# Building a helical interface on Phage-Associated Protein

A tryptophan sits in a loop of Phage-Associated Protein from Phytoplasma australiense, followed directly by a histidine and a tyrosine. This aromatic stretch and its surroundings form the target site for an 81-residue minibinder, which presents its second and third helices to them. The structures and binding effects described here, however plausible, are computed rather than measured.

Target sequence: MQTHKIDILDVATYLINHQNKNDYTPLKLQKLVFFVYAKNLIDTNQSMFNNDFESWHYGPVSPKLYTNLPKDQKPLNYQQKIKENYDQNIFSQQEKEIMDYVIEKYGPKTATELVNITHRPNSPWERSYISQYFALNNIPDKLIQNYYSQRNRKV

Starting binder sequence: SEERERTRREFEALIRNARSPEEMYRIMAEMFAAHGRMLAEIRARYERTGDEEEFKRQADAADQMFFELEYEARAWLKRNQ

The two are predicted to dock like this:
């Protein structure tokens, strides 16, 4: 079993703290963390953190992240500590560059736009979602790798 | 909004009282359709007022409410399969 020093809550905290506007809702954050995961997987051929993404109606969702976010349905900010003892120095320079890339490219988009991007034909979401009628919907690394490694489908 | 809160309560009750997975799948389909109608209403108000910040706040609130309802529906399915 691969041991990761970074978990999804570390990534979520970094994204919240470095957003350009205060518009990172829990739903939007779920999409952004997924793009960080996918970008790292493609760039390094290694997982950045444990993959627990499932395909929900509103796109890829980590249940671990969901249960650790506030339930007030408002944009998140730096005052909402979702991880005890967070330290941004746990990230390598490459990991920071990957997260910064996602913030720049996807941060300006709405949650709805991000969901639509994850729903594109043959996407990891679509191939996971329709296969089991809502019941078994994990999004495996292989589907992520196959889709985003293609020249016209880069993260 | 008062409309969002009423809608939330109605779907929470439907989820809580669902008697089969088949009924839950129907409730989920109704939830997603209701979300679309709510967004259309929010956009129509924006077209009348021009208030972009209010539009974004209302759309975000609707998105999050239905996302949370999906979590509840899926939790129900995990308990009742």
């Amino acid at each position: 079993m691969q041991t990761h020093k970074i978990d999804i809550l570390d990534v979520a905290t970094y994204l919240i703290n470095h957003q350009n506007k205060n518009d990172y809702t829990p739903l939007k954050l779920q999409k952004l963390v997924f793009f960080v995961y996918a970008k790292n997987l493609i760039d390094t051929n290694q997982s950045m953190f444990n993959n627990d993404f499932e395909s929900w109606h509103y796109g890829p969702v980590s249940p671990k992240l969901y249960t650790n976010l506030p339930k007030d349905q408002k944009p998140l900010n730096y005052q909402q500590k979702i991880k005890e003892n967070y330290d941004q120095n746990i990230f390598s320079q490459q990991e920071k560059e990957i997260m910064d890339y996602v913030i720049e490219k996807y941060g300006p988009k709405t949650a709805t736009e991000l969901v639509n991007i994850t729903h594109r034909p043959n996407s990891p979401w679509e191939r996971s979602y329709i296969s089991q009628y809502f019941a078994l919907n994990n999004i495996p690394d292989k589907l992520i790798q196959n889709y985003y490694s293609q020249r016209n489908r880069k993260v | 909004s008062e409309e969002r809160e009423r809608t939330r309560r109605e779907f929470e009750a439907l989820i809580r009282n669902a008697r089969s997975p088949e009924e839950m799948y129907r409730i989920m389909a109704e939830m997603f359709a209701a979300h679309g109608r709510m967004l259309a209403e929010i956009r129509a108000r924006y077209e009348r007022t021009g208030d972009e910040e209010e539009f974004k706040r209302q759309a975000d609130a609707a998105d999050q409410m239905f996302f949370e309802l999906e979590y509840e529906a899926r939790a129900w399915l995990k308990r009742n399969q």

Each variant is made from, and compared with, the working design, meaning the best one so far.

## Helix 3 and the aromatic loop

Binder substitutions F67V, E70I and R74I against the target: predicted to be strongly unfavorable. Originally, F67 nestles among the target's L27, Q30, W56, Y58, V61 and Y66. The binder's E70 and R74 both lean on target W56 and hydrogen-bond to the backbones of H57 and F134, respectively. The smaller, nonpolar replacements cannot make those bonds, but the variant has no reliable placement, and the blame cannot be divided.

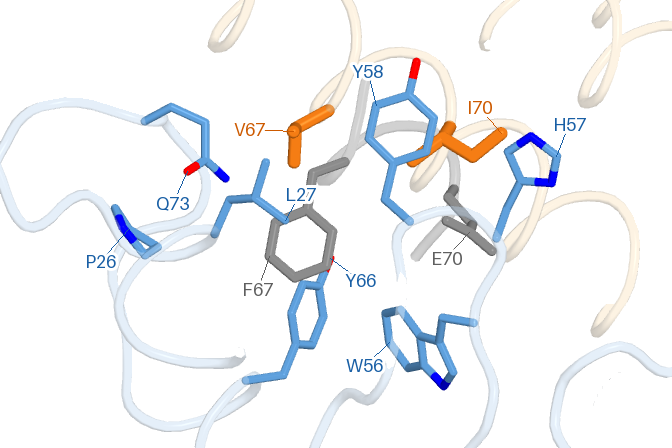
F67V and E70I near target L27, W56, H57 and Y58, with old side chains gray, new ones orange and target residues blue. Here and below, any dashes link polar atoms that lie close in one sampled model; some don't hold up in repeat predictions, and the text doesn't count them.

If A61G and E70Q were made, predicted binding would be severely compromised. Binder A61 only grazes target Q73, though glycine could loosen helix 3. Glutamine keeps the size of E70 but loses its charge, perhaps weakening the bond to target H57. Without a dependable model of the complex, both explanations remain open.

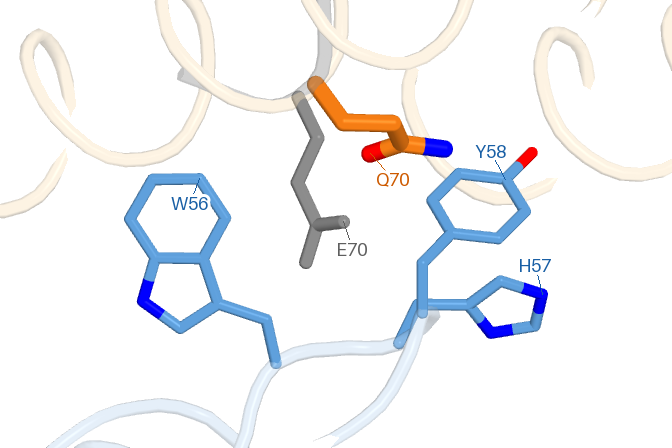
E70Q, overlaid on the earlier pose, beside target W56, H57 and Y58.

Model output for F67M with E68Q: impaired binding. The flexible methionine keeps target L27 and Y58 and reaches V115, but gives up Q30, W56, V61 and Y66. Binder Q68 gains hydrogen bonds to target Q73 and the K71 backbone, while the binder shifts and its Q64 loses its hold. The new bonds apparently do not repay these losses.

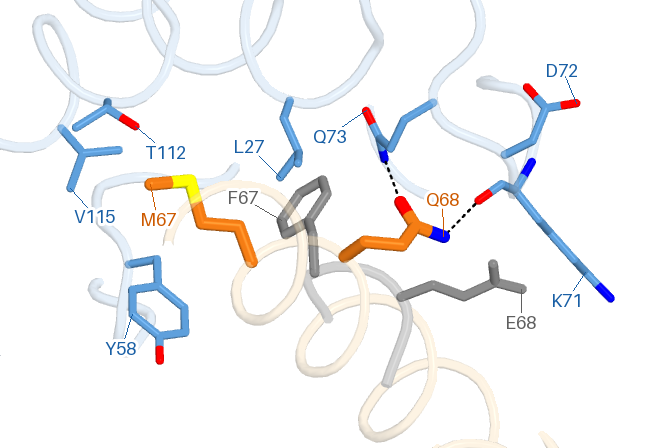
F67M and E68Q with target L27, Y58, K71, Q73 and V115.

F67V, R74M and K78L together: strongly unfavorable in the prediction. Of the phenylalanine's target partners, valine retains only L27 and Y58. M74 touches target W56 and L136 without the bond to F134, L78 loses the salt bridge to target E54, and the binder shifts. Underfilling the space around position 67 is a plausible contributor.

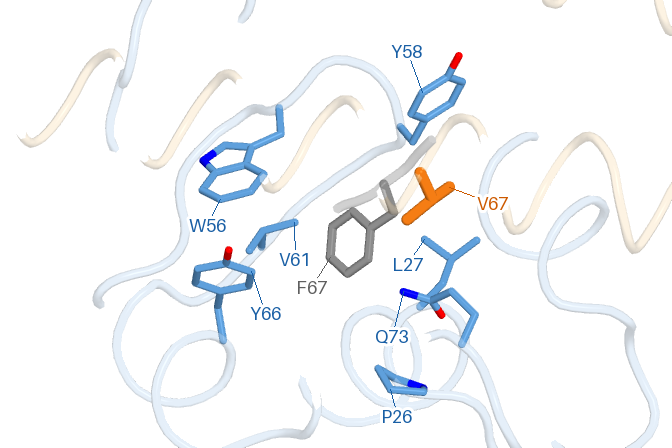
F67V among target L27, W56, Y58, V61 and Y66.

With F66V alone, modelled binding would be badly compromised. Valine still meets target Y58, but binder F32 loses that tyrosine and binder F67 loses target Q30. The ring at position 66 may therefore help organize its neighbors, a larger job than its own contact suggests.

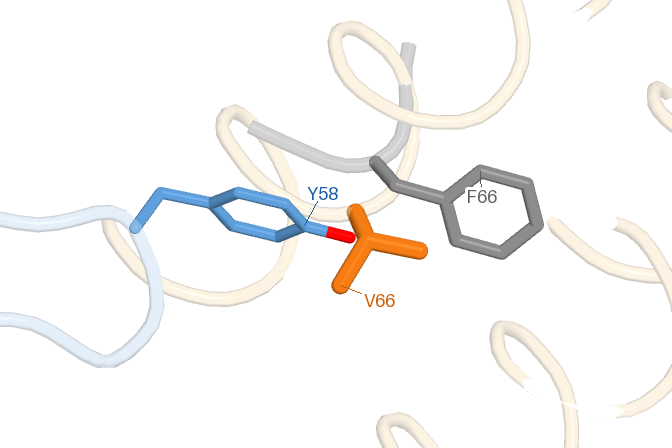
F66V beside target Y58.

## The flanks of the aromatic patch

For Q64M with Y71R, the model gives impaired binding. Methionine stays against target L27 and Q73 but cannot reproduce glutamine's hydrogen bond to the L27 backbone. Arginine keeps the tyrosine's contacts with target W56 and Y66, even bonding to the latter, yet brings positive charge close to target K71. Either the missing bond or repulsion could be responsible.

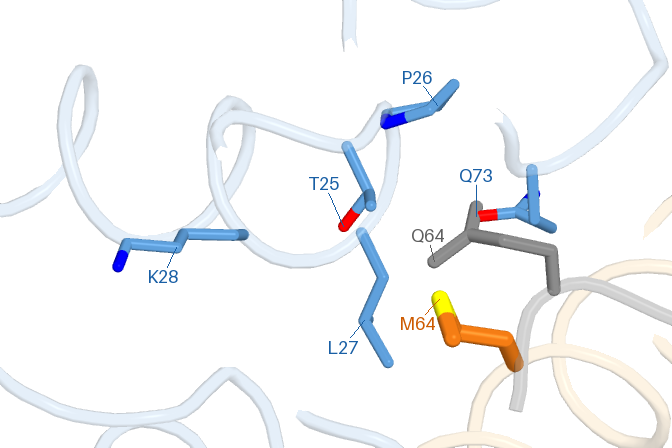
Q64M near target T25, P26, L27 and Q73.

F32L, H35K and K56W against the target: computed to be highly unfavorable. On helix 2 of the working design, F32 rests against target H57 and Y58, and H35 hydrogen-bonds to Y58. Binder K56, on helix 3, has no lasting partner. The variant cannot be placed with confidence, so its contacts offer no explanation.

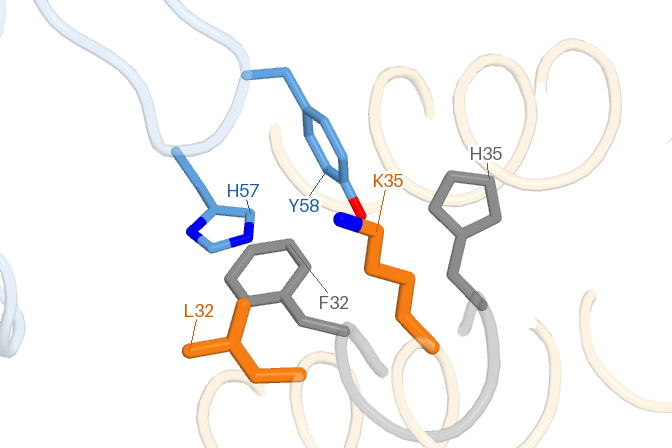
F32L and H35K beside target H57 and Y58.

If Q64H and E70Y were made, binding would be expected to suffer greatly. Both put rings where helix 3 side chains had bonded to the target backbone, at L27 and H57. Such bonds demand precise reach and angle, which the rings may miss, although no trustworthy pose shows this.

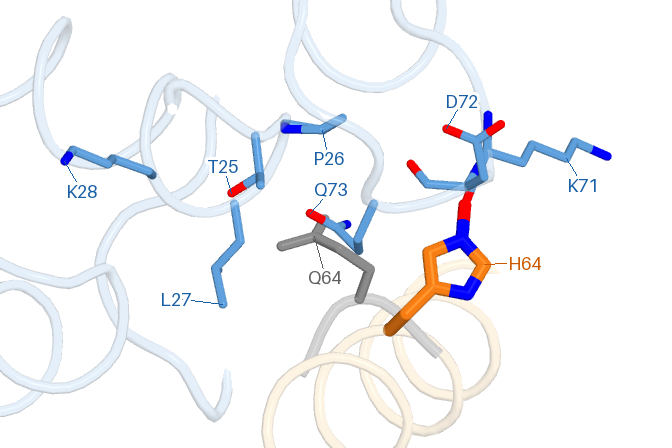
Q64H near target T25, P26, L27 and Q73.

Model output for F66L: severely impaired binding. Leucine is larger than valine and still hydrophobic, yet this variant finds no settled position. Together, the two substitutions suggest that binder position 66 needs a flat aromatic face against target Y58. The starting sequence remains the working design.

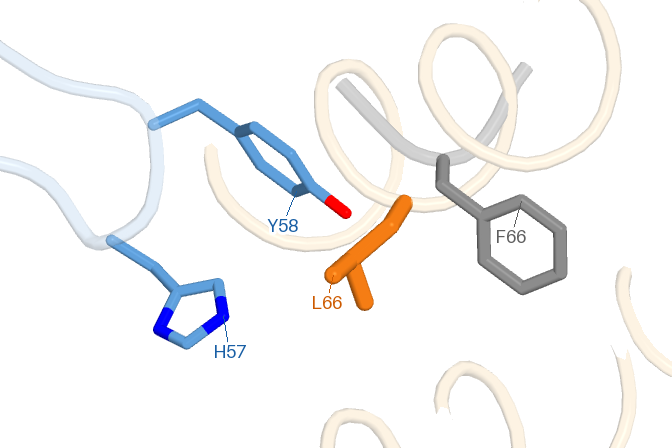
F66L beside target H57 and Y58.

## Helix 2 and the target's loops

Y25E against the target: predicted to be favorable. Glutamate lies against target F134, as tyrosine did, and binder M28 gains contact with target Y133. A small adjustment of helix 2 may help, but no new salt bridge appears and the contacts do not fully explain the gain. Y25E joins the working design.

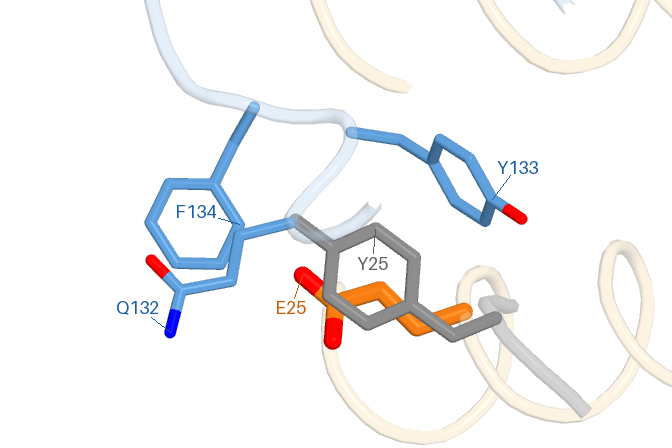
Y25E near target Q132, Y133 and F134.

If F32K, H35N and K78L were made, predicted binding would be essentially untouched. K32 keeps target H57 while losing Y58 and Y133, and N35 preserves the hydrogen bond to Y58. L78 forfeits the salt bridge to target E54. New contacts, from binder P21 to target Y133 and binder D63 to target Y58, may compensate. These substitutions are not retained.

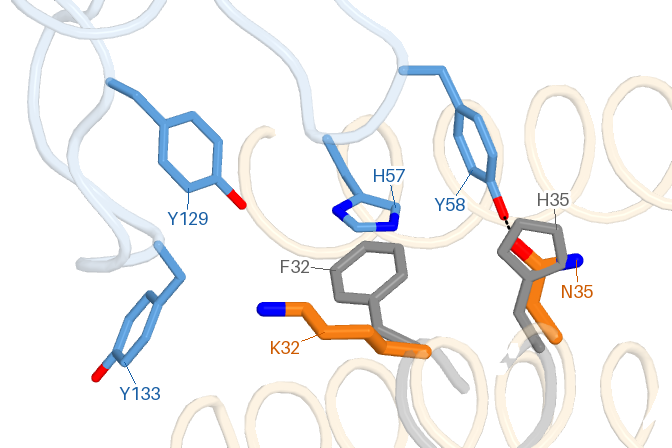
F32K and H35N with target H57, Y58 and Y133.

## Helix 3 and the target's backbone

The model's result for E70H: greatly impaired binding. Glutamate had lain along target W56 and H57, bonding to the H57 backbone, whereas histidine yields no credible bound arrangement. This variant isolates position 70, and suggests that the carboxylate's reach and ability to accept hydrogen bonds matter there.

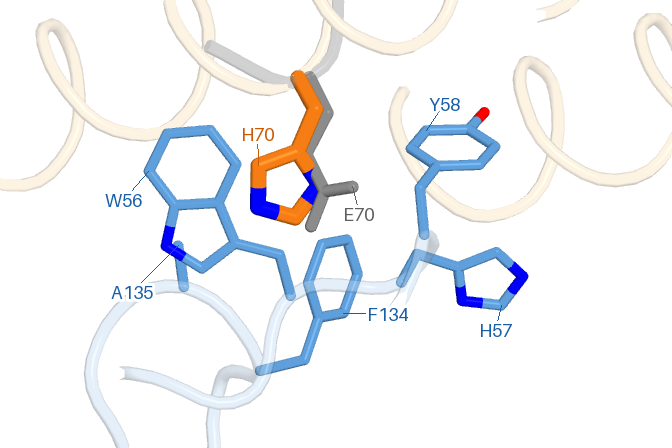
E70H beside target W56, H57, Y58 and F134.

M24L with Q64E: favorable in the prediction. Binder position 24, on helix 2, has no stable target contact before or after. E64 keeps the bond to the target's L27 backbone, adds one to T25, and fits against T25, P26 and L27. A carboxylate plausibly suits this start of a target helix, where backbone NH groups tend to be exposed, though M24L may contribute indirectly. Both are carried forward.

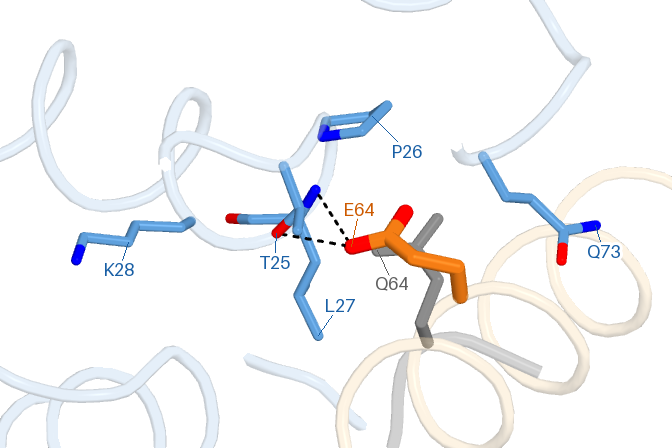
Q64E with target T25, P26, L27 and K28.

Were E64W and F67I introduced, modelled binding would be heavily compromised. Tryptophan cannot accept glutamate's hydrogen bonds from target T25 and L27, and isoleucine lacks the broad ring that spanned target L27, W56 and Y66. Either loss might explain why no convincing complex emerges.

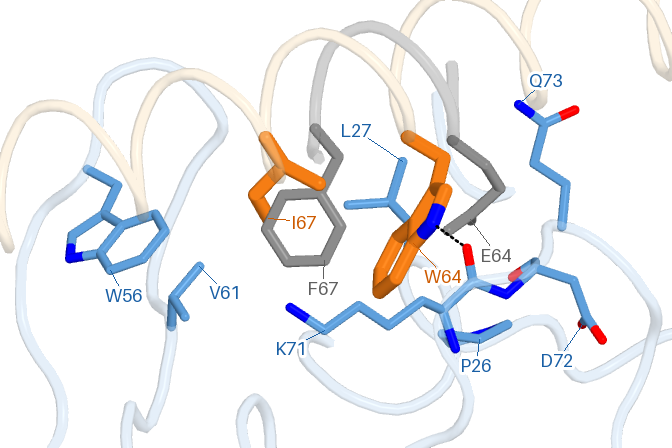
E64W and F67I among target P26, L27, W56 and V61.

## Along the loops and the rim

Model output for E25V: roughly unaltered binding. Valine touches target Y133 and F134 just as glutamate does, and binder L77 picks up F134. Negative charge thus seems dispensable at this spot on helix 2. The working design keeps E25.

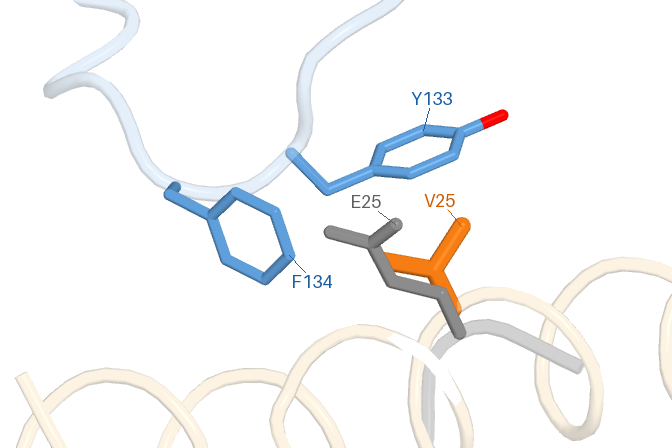
E25V beside target Y133 and F134.

R8L, E70F and R74K against the target: predicted to be very unfavorable. R8, on helix 1, only brushes target Q73, and lysine preserves the charge of R74, which rests on target W56. Phenylalanine cannot bond to the target's H57 backbone, making E70F the likeliest culprit given E70H, but the variant's placement is too uncertain to check.

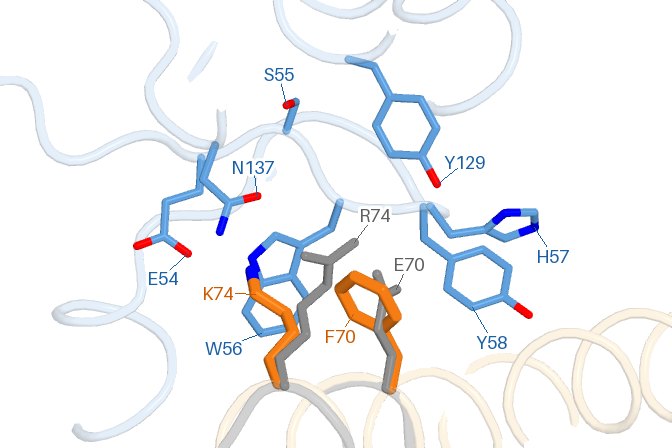
E70F and R74K, overlaid on the earlier pose, near target E54, W56 and H57.

If E25W were made, computed binding would stay about the same. The large ring keeps target Y133 and trades F134 for S131 and Q132. Since acidic, small nonpolar and bulky aromatic residues fare alike here, this edge probably has room to spare. The substitution is not kept.

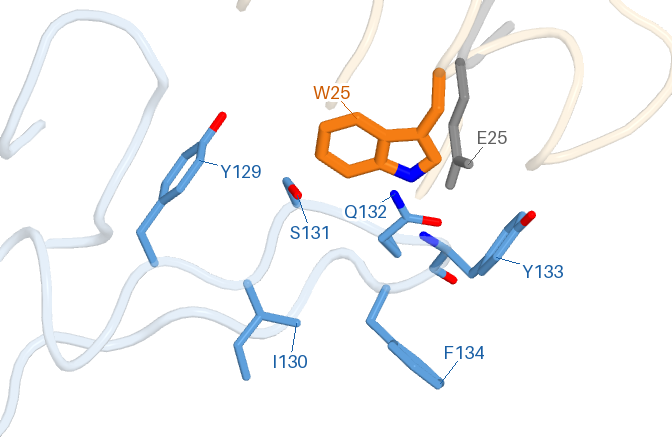
E25W near target S131, Q132, Y133 and F134.

Model output for D63A, E68D and K78R: improved binding. Where E68 hardly engaged the target, the shorter D68 hydrogen-bonds to its Y66 and Q73. A63 surrenders a bond to target T112, but binder K56 now meets target T110 and binder D60 bonds to the target's A111 backbone. R78 preserves the salt bridge to target E54. Better polar fit along helix 3 may explain the gain, with no single substitution isolated. All three are kept.

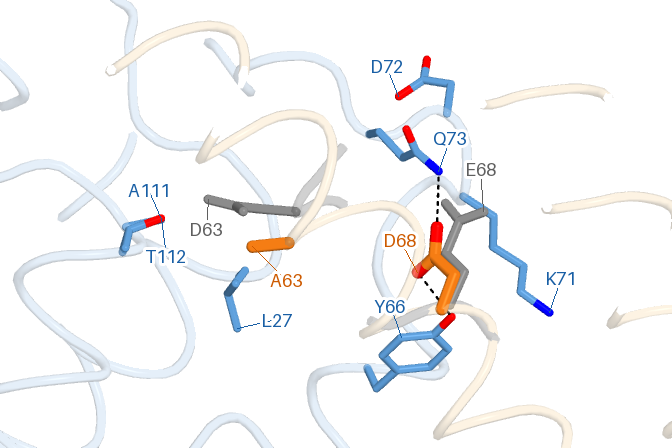
E68D and D63A with target Y66, Q73, A111 and T112.

## What the target wants from a binder

The best design overall carries M24L, Y25E, D63A, Q64E, E68D and K78R. It is predicted to bind far better than the start, through a confidently modelled interface.

Final binder sequence: SEERERTRREFEALIRNARSPEELERIMAEMFAAHGRMLAEIRARYERTGDEEEFKRQADAAAEMFFDLEYEARAWLRRNQ

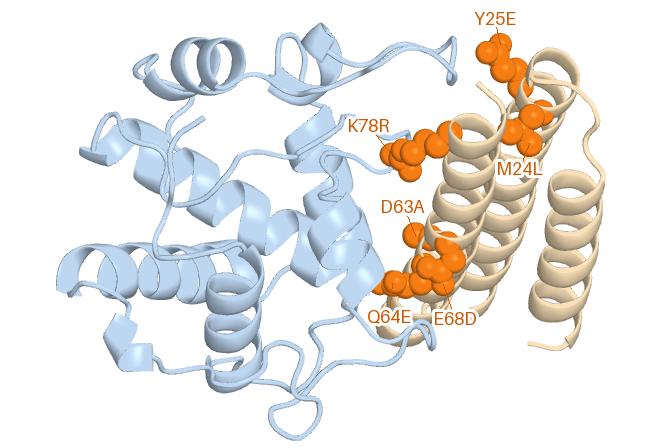
The final complex, with the target pale blue, the binder pale orange and side chains that differ from the start as orange spheres.

The predictions favor an aromatic center on binder helix 3, with F66 against target Y58 and F67 among target L27, W56, V61 and Y66. Around it they favor acidic hydrogen-bond acceptors: E70 at the target's H57 backbone, E64 at its T25 and L27, and D68 at its Y66 and Q73. Support for positions 64, 67 and 68 comes only from combined substitutions.

Binder position 25 accepts varied side chains, and positions 32, 35 and 78 tolerate a joint change that preserves the hydrogen bond to target Y58. The predictions argue against aliphatic replacements for the central phenylalanines, against replacing E70, against rings or methionine at position 64 and, more tentatively, against positive charge at position 71, near the target's K71.